# Nanobody variants against a peptidyl-prolyl cis-trans isomerase

Target, peptidyl-prolyl cis-trans isomerase: MSKTKMPSVQGTKGSKPTLTFPGTEAPEGLHVQLLDAGTGPEVKAGDTISTHYLGQSWDGAVFDNSYDRGRPLSFRVGVGEVIRGWDDGLVGQRVGSRVLLSIPAELGYGDHGVPQAGIKGGATLVFVTEILGIA

Starting nanobody, numbered sequentially along the chain: DVQLVESGGGLVQPGGSLRLSCAASGFTSGMNEMGWFRQAPGKEREFIGAILVILGVTYYEVSEKGRFTISRDNSKNTLYLQMNSLRPEDTAVYYCAAMRIDVDGESSQYWGQGTLVTVSS

Computed backbone of the complex, before any changes:
């Protein structure tokens, strides 16, 4: 059985979260945990959605977030415009949801990573993603 | 020392095109977004669009989609804004902006000084 301990998330929906990692190895595979259930329409592949998010490498530093920018990210989900872990984890979620994603390297940036952003090859990525709407 | 320097502004006739450039320097690591904003006289600064470095996504304010295109030349560390079918209401100071995240996860936003675009007959 794979280890299923996910980071804990501090902060209320709508605010920049912080993550507390359990201090162990990252869980295997893609893990999707619904933190707050939305009541809006279901996200389908091909939808353009608006999100707030924070991304952090497992036991690493935050490498990206939209909250400090003060504006959401809009993109087309389910079509490979973003990393596969986002496509797989967000299609089917409802608008208004806040979701915790643990994304293994094979569904993220692979063995090469993104060194200029401090993401090493093989890194497991953790995102808190809040779906704000469908355009 | 992080610096953003816009260029390419000027006077252009309605219906014309203009390409703005933003040269970035002093970013050794941690830059995660570069984008364009504008501010017309007496108006608040408004977002045009940005390239999100880590996801590789270019996104735009909905009203500007189709006329404006953002691109980046990684070899020159330069961001571009291609503006087509320009209208008098596009007259504004155009600003390049960048978001940097340091090793501690702290975010900092940087702005260029702006370049003036005037669209008139």
């Amino acid at each position: 059985m794979s280890k299923t301990k996910m980071p804990s998330v501090q902060g209320t929906k709508g605010s920049k979260p912080t993550l507390t990692f359990p201090g162990t190895e990252a869980p295997e595979g893609l893990h999707v945990q619904l933190l707050d259930a939305g009541t809006g329409p279901e996200v389908k592949a091909g939808d353009t959605i608006s999100t707030h998010y924070l991304g952090q490498s497992w036991d690493g530093a935050v490498f990206d977030n939209s909250y400090d920018r003060g504006r959401p990210l809009s993109f087309r989900v389910g079509v490979g415009e973003v990393i596969r872990g986002w496509d797989d984890g967000l299609v089917g979620q409802r608008v208004g949801s806040r979701v915790l994603l643990s994304i293994p390297a094979e569904l993220g940036y692979g063995d090469h990573g993104v060194p200029q952003a401090g993401i090493k090859g093989g890194a497991t990525l953790v995102f808190v993603t809040e779906i704000l709407g469908i355009a | 020392d992080v610096q953003l320097v816009e260029s390419g502004g000027g006077l252009v006739q309605p219906g014309g095109s203009l390409r703005l450039s933003c040269a970035a320097s002093g970013f050794t690591s941690g830059m995660n977004e570069m984008g364009w904003f504008r501010q017309a006289p007496g108006k608040e600064r408004e977002f045009i669009g940005a390239i999100l470095v880590i996801l590789g996504v270019t996104y735009y304010e909905v009203s500007e989609k189709g006329r404006f295109t953002i691109s980046r030349d990684n070899s020159k560390n330069t961001l571009y804004l291609q503006m087509n079918s320009l209208r008098p209401e596009d007259t504004a100071v155009y600003y390049c902006a960048a978001m940097r995240i340091d090793v501690d996860g702290e975010s900092s936003q940087y702005w260029g000084q702006g370049t003036l675009v005037t669209v008139s007959s």

All structures and binding effects described here are computed, not measured.

## I101N

Binder I101, in CDR3, rests against target D64. Our model estimates that I101N diminishes binding, so the starting design remains the baseline. The variant cannot be placed reliably on the target; the polar amide may be a poor substitute for isoleucine's nonpolar surface.

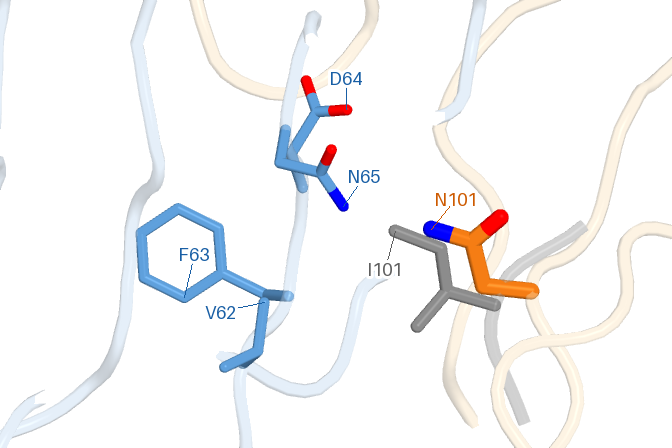
I101N near target V62, F63, D64 and N65, with the old side chain gray, the new one orange and target residues blue. Here and below, any dashes link polar atoms that lie close in one sampled model; the text goes by what most predictions agree on, which may be fewer bonds.

## E33H and I101W

Binder E33, in CDR1, lies against target R69 and forms salt bridges with R69 and R71, while binder I101 touches target D64. Swap in E33H and I101W and predicted binding ends up weaker than the baseline's. No dependable pose emerges. Lost negative charge, added bulk or both could be responsible.

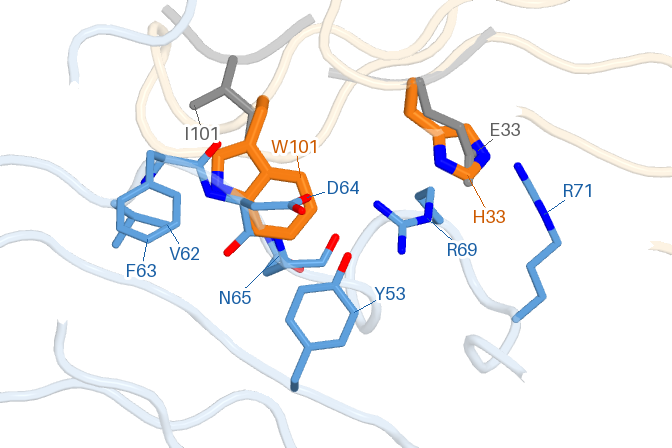
E33H and I101W laid onto the baseline pose, near target F63, D64, R69 and R71.

## L55R and I101L

Binder L55, in CDR2, only grazes target L73, E81 and Y109, and binder I101 meets target D64. We call L55R with I101L a predicted loss for binding. The bound geometry is uncertain, and the effect of the new charge cannot be separated from that of reshaping position 101.

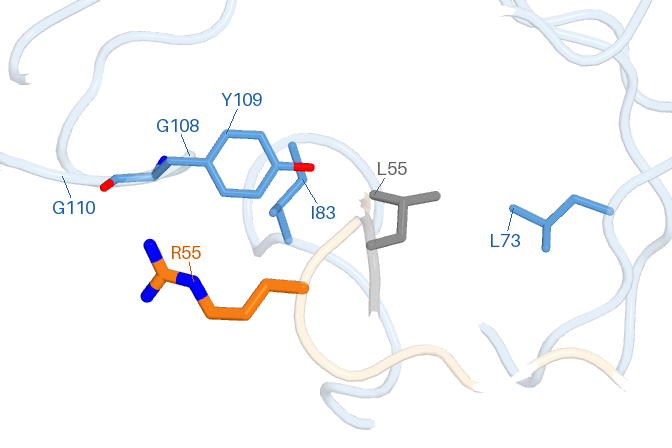
L55R with target L73, I83 and Y109.

## S29H and I54R

Binder S29, in CDR1, brushes target Q116. Binder I54, in CDR2, sits among target F63, D64, Y109 and A117, with a backbone hydrogen bond to Y109. Carrying S29H and I54R, the nanobody is predicted to bind worse than the baseline. It has no convincing pose. Arginine plausibly suits this largely aromatic pocket poorly, although S29H may contribute.

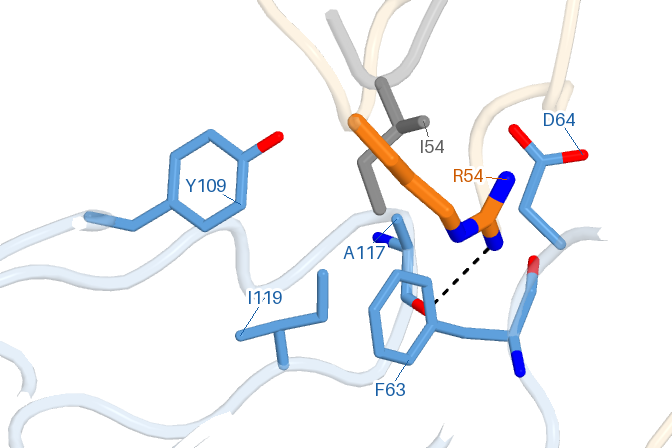
I54R with target F63, D64, Y109, A117 and I119.

## V53P and Q109D

Binder V53, in CDR2, has no persistent target contact, and binder Q109, in CDR3, just reaches target R71. Checked in silico, V53P with Q109D looks like a downgrade. The complex is not modelled with confidence, and the old contacts do not explain the loss. Proline might distort CDR2.

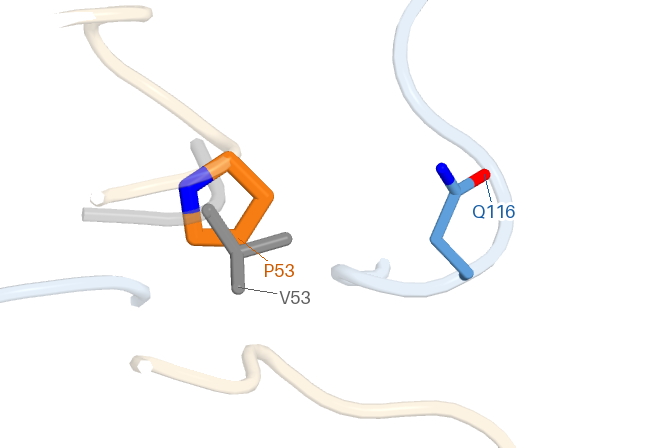
V53P with target Q116.

## I54F and M99Y

Binder I54 occupies the pocket lined by target F63, D64, Y109 and A117, while binder M99, in CDR3, leans on target R69. Our model estimates that I54F with M99Y boosts binding, and this variant becomes the baseline.

F54 keeps the backbone hydrogen bond to target Y109 and the packing with F63, D64 and Y109, and trades A117 for Y53, I119 and F127. Y99 still lies against target R69 and also hydrogen-bonds to its backbone. Elsewhere, binder N32 gains a hydrogen bond to the target F63 backbone, and binder L55 meets target V82. The phenyl ring probably fills the pocket more completely, but neither mutation can be credited alone.

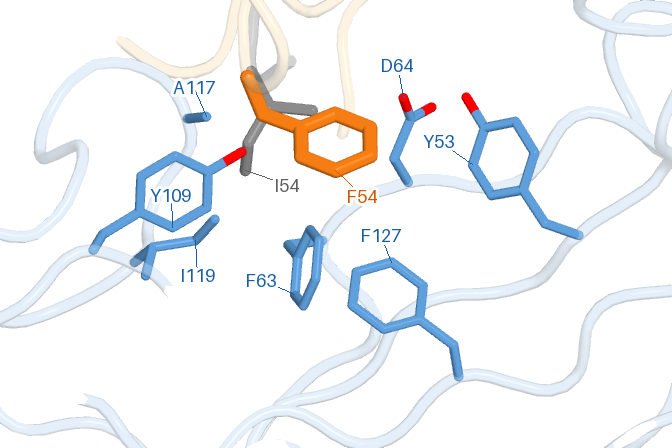
I54F among target Y53, F63, D64, Y109, I119 and F127.

## L52I

In the new baseline, binder L52 of CDR2 touches target Y53 and L73. Swap in L52I and the nanobody ends up a far stronger predicted binder, so the mutation joins the baseline.

I52 retains only target L73. Binder N32 gains a hydrogen bond to target R69, binder N77 gains one to target Q116, and binder Y59 settles against target R71. Hydrogen bonds from binder N32 to the target F63 backbone and from binder S107 to target D68 are lost. The contacts of I52 itself do not explain the gain; its β-branched shape may let neighboring residues seat better.

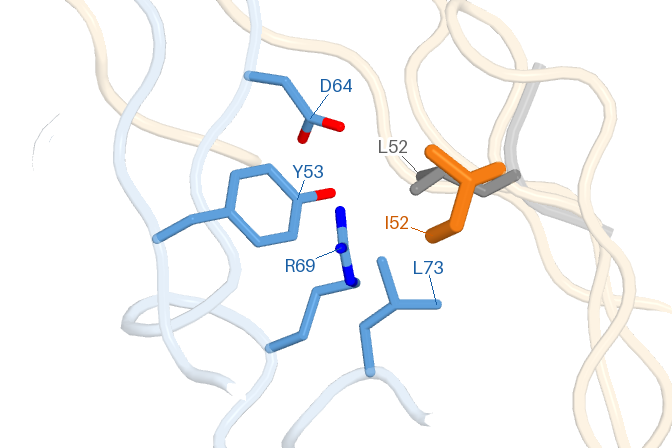
L52I with target Y53, D64, R69 and L73.

## Y99W

Binder Y99 lies against target R69. We call Y99W neutral for predicted binding, and the baseline keeps tyrosine. W99 makes the same contact, suggesting that either aromatic face suits the arginine.

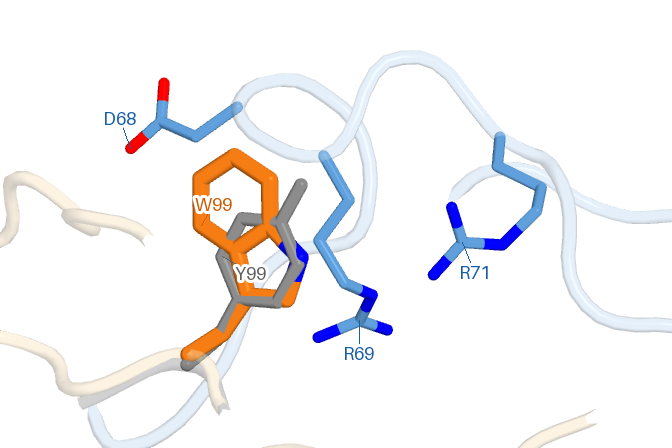
Y99W with target D68, R69 and R71.

## N32K and I52E

Binder N32, in CDR1, rests on target D64 and hydrogen-bonds to D64 and R69; binder I52 touches target L73. Carrying N32K and I52E, the nanobody is expected to bind far worse than the baseline.

K32 stays against target D64, but its hydrogen bonds move to the backbone of target F63 and A117. E52 still touches target L73 while bringing a negative charge close to D64. Binder F54 loses its packing with target Y53, D64 and W86. Charge repulsion and rearranged hydrogen bonds could each unsettle the pocket.

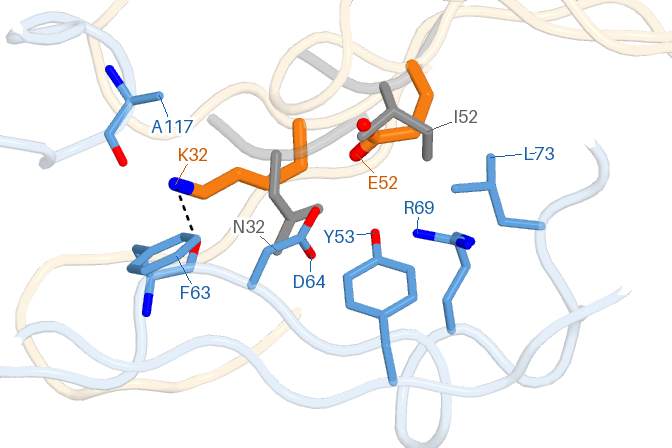
N32K and I52E with target F63, D64, R69, L73 and A117.

## N32P and Y99L

Binder N32 hydrogen-bonds to target D64 and R69, and binder Y99 covers that same arginine. Checked in silico, N32P with Y99L looks like a large downgrade.

P32 touches target D64 without the hydrogen bonds, and L99 still meets target R69. Contacts between binder Y59 and target R71 (packing), binder I101 and target F63 (packing), and binder N77 and target Q116 (a hydrogen bond) disappear. Removing either the amide or the aromatic ring could account for the decline.

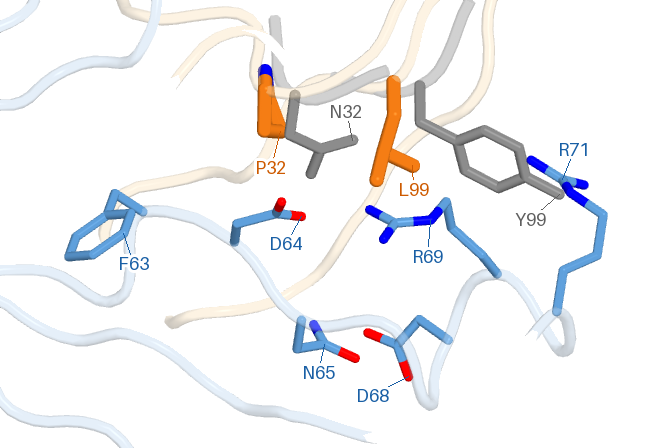
N32P and Y99L with target F63, D64, R69 and R71.

## E33Y

Binder E33 pairs its charge with target R69 and R71. Our model estimates that E33Y sharply diminishes binding relative to the baseline. No reliable pose is found, plausibly because a bulky, neutral ring cannot replace the salt bridges.

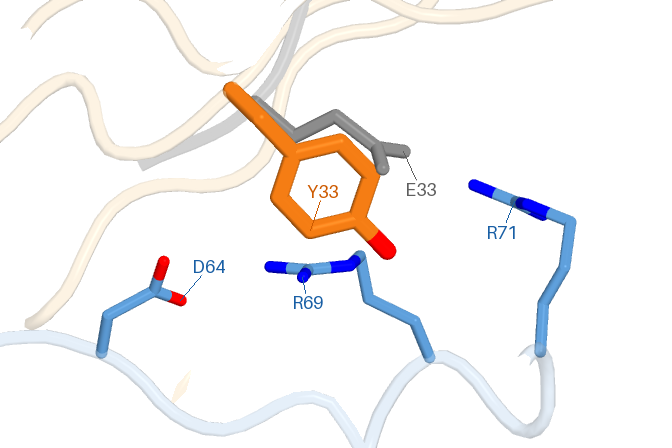
E33Y laid onto the baseline pose, with target D64, R69 and R71.

## E33D

E33D shortens the binder side chain that bridges target R69 and R71 while keeping its charge. With this swap, predicted binding ends up far weaker than the baseline's. The variant's placement is uncertain, but charge alone appears insufficient: the arginines probably require glutamate's reach as well.

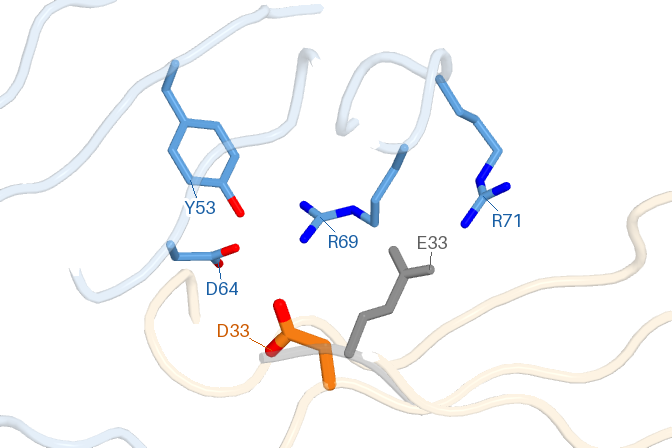
E33D laid onto the baseline pose, with target Y53, D64, R69 and R71.

## E33S and Y59F

Binder E33 forms salt bridges with target R69 and R71. Binder Y59, in CDR2, hydrogen-bonds to target R71 and lies against R71 and L73. We call E33S with Y59F a heavy predicted loss against the baseline.

S33 scarcely reaches target R69, and F59 keeps only target L73. Binder S107 regains its hydrogen bond to target D68, but binder N32 and N77 lose theirs to target R69 and Q116, respectively, and binder F54 leaves target W86. Given the other results at position 33, the missing salt bridges may be explanation enough; the cost of Y59F alone is unknown.

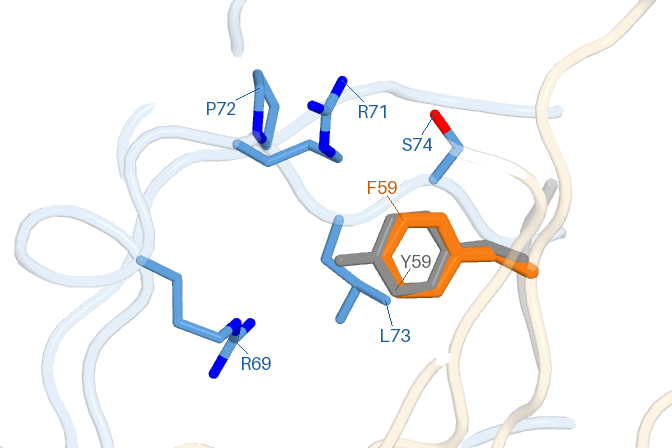
Y59F with target R69, R71 and L73.

## Y99L

Binder Y99, which rests on target R69, is here changed to leucine on its own. Carrying Y99L, the nanobody binds far worse than the baseline in the model.

L99 still touches target R69, yet binder N32 loses its hydrogen bond to that arginine, binder N77 its bond to target Q116, and binder I101 its packing with target F63. Since tryptophan is tolerated, an aromatic face may hold the arginine in place, perhaps through a cation–π interaction.

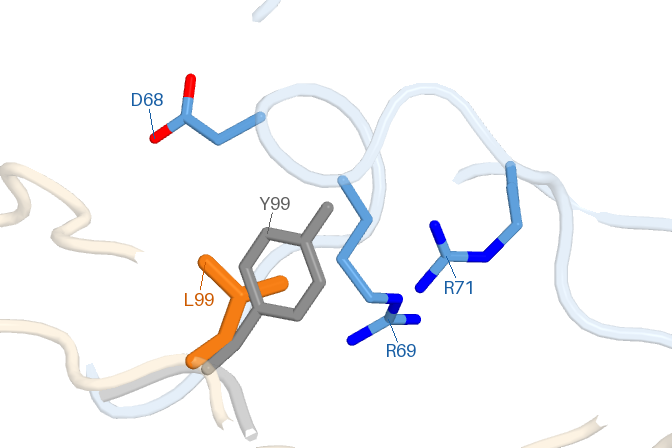
Y99L with target D68, R69 and R71.

## Y59P

Binder Y59 contacts target R71 and L73 and hydrogen-bonds to the arginine. Checked in silico, Y59P looks like a severe downgrade from the baseline. The model settles on no trustworthy pose. Proline removes both ring and hydroxyl, and may also disrupt the local backbone.

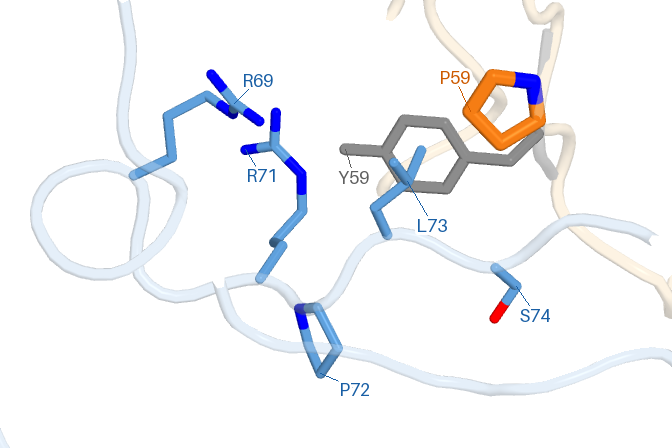
Y59P with target R71, P72, L73 and S74.

## E106W

Binder E106, in CDR3, forms a salt bridge with target K16 but sits near the like charge of target D68. Our model estimates that E106W leaves binding essentially unchanged, and the baseline keeps glutamate. W106 rests on target D68. New packing and relief from repulsion may offset the lost salt bridge, or the position may simply matter little.

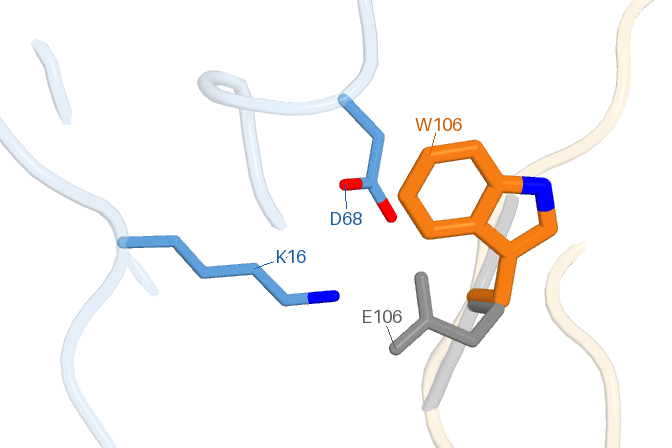
E106W with target K16 and D68.

## Final design: L52I, I54F and M99Y

The best design carries L52I, I54F and M99Y. It is predicted to bind far better than the starting nanobody, and its interface is modelled with confidence.

Final sequence: DVQLVESGGGLVQPGGSLRLSCAASGFTSGMNEMGWFRQAPGKEREFIGAIIVFLGVTYYEVSEKGRFTISRDNSKNTLYLQMNSLRPEDTAVYYCAAYRIDVDGESSQYWGQGTLVTVSS

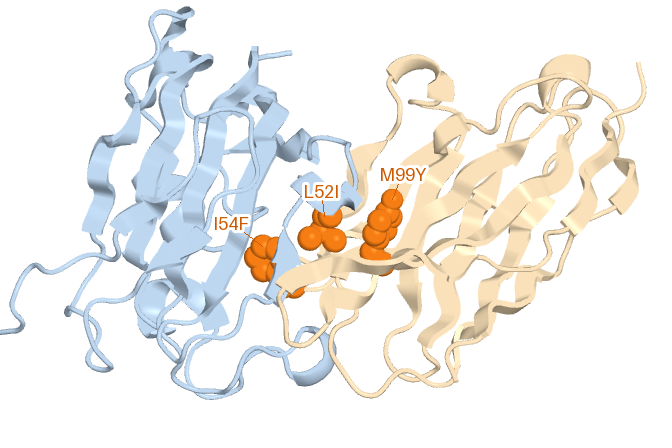
The final complex, with the target pale blue, the binder pale orange and the side chains that differ from the start as orange spheres.

## What the predictions favor

The predictions favor a binder that engages both the target's aromatic pocket and its arginines, R69 and R71. In the pocket, binder F54 meets target Y53, F63, W86, Y109, I119 and F127, although its benefit is seen only together with M99Y. Nearby, binder L55 touches target V82 and W86, and isoleucine is strongly preferred to leucine at binder position 52, against target L73.

Around the arginines, the favored binder residues are glutamate at 33 for charge and reach, tyrosine or tryptophan at 99 for an aromatic face, and tyrosine at 59 for packing and a hydrogen bond. Binder N32 links target D64 and R69, and binder I101 supplies nonpolar contact with target V62, F63 and D64. Binder position 106 accepts either glutamate or tryptophan.

In the binder, the predictions argue against shortening or neutralizing E33, and against leucine at 99, proline at 59 and asparagine at 101. Charged residues at 52, 54 and 55 also look unfavorable, though that evidence comes only from paired mutations.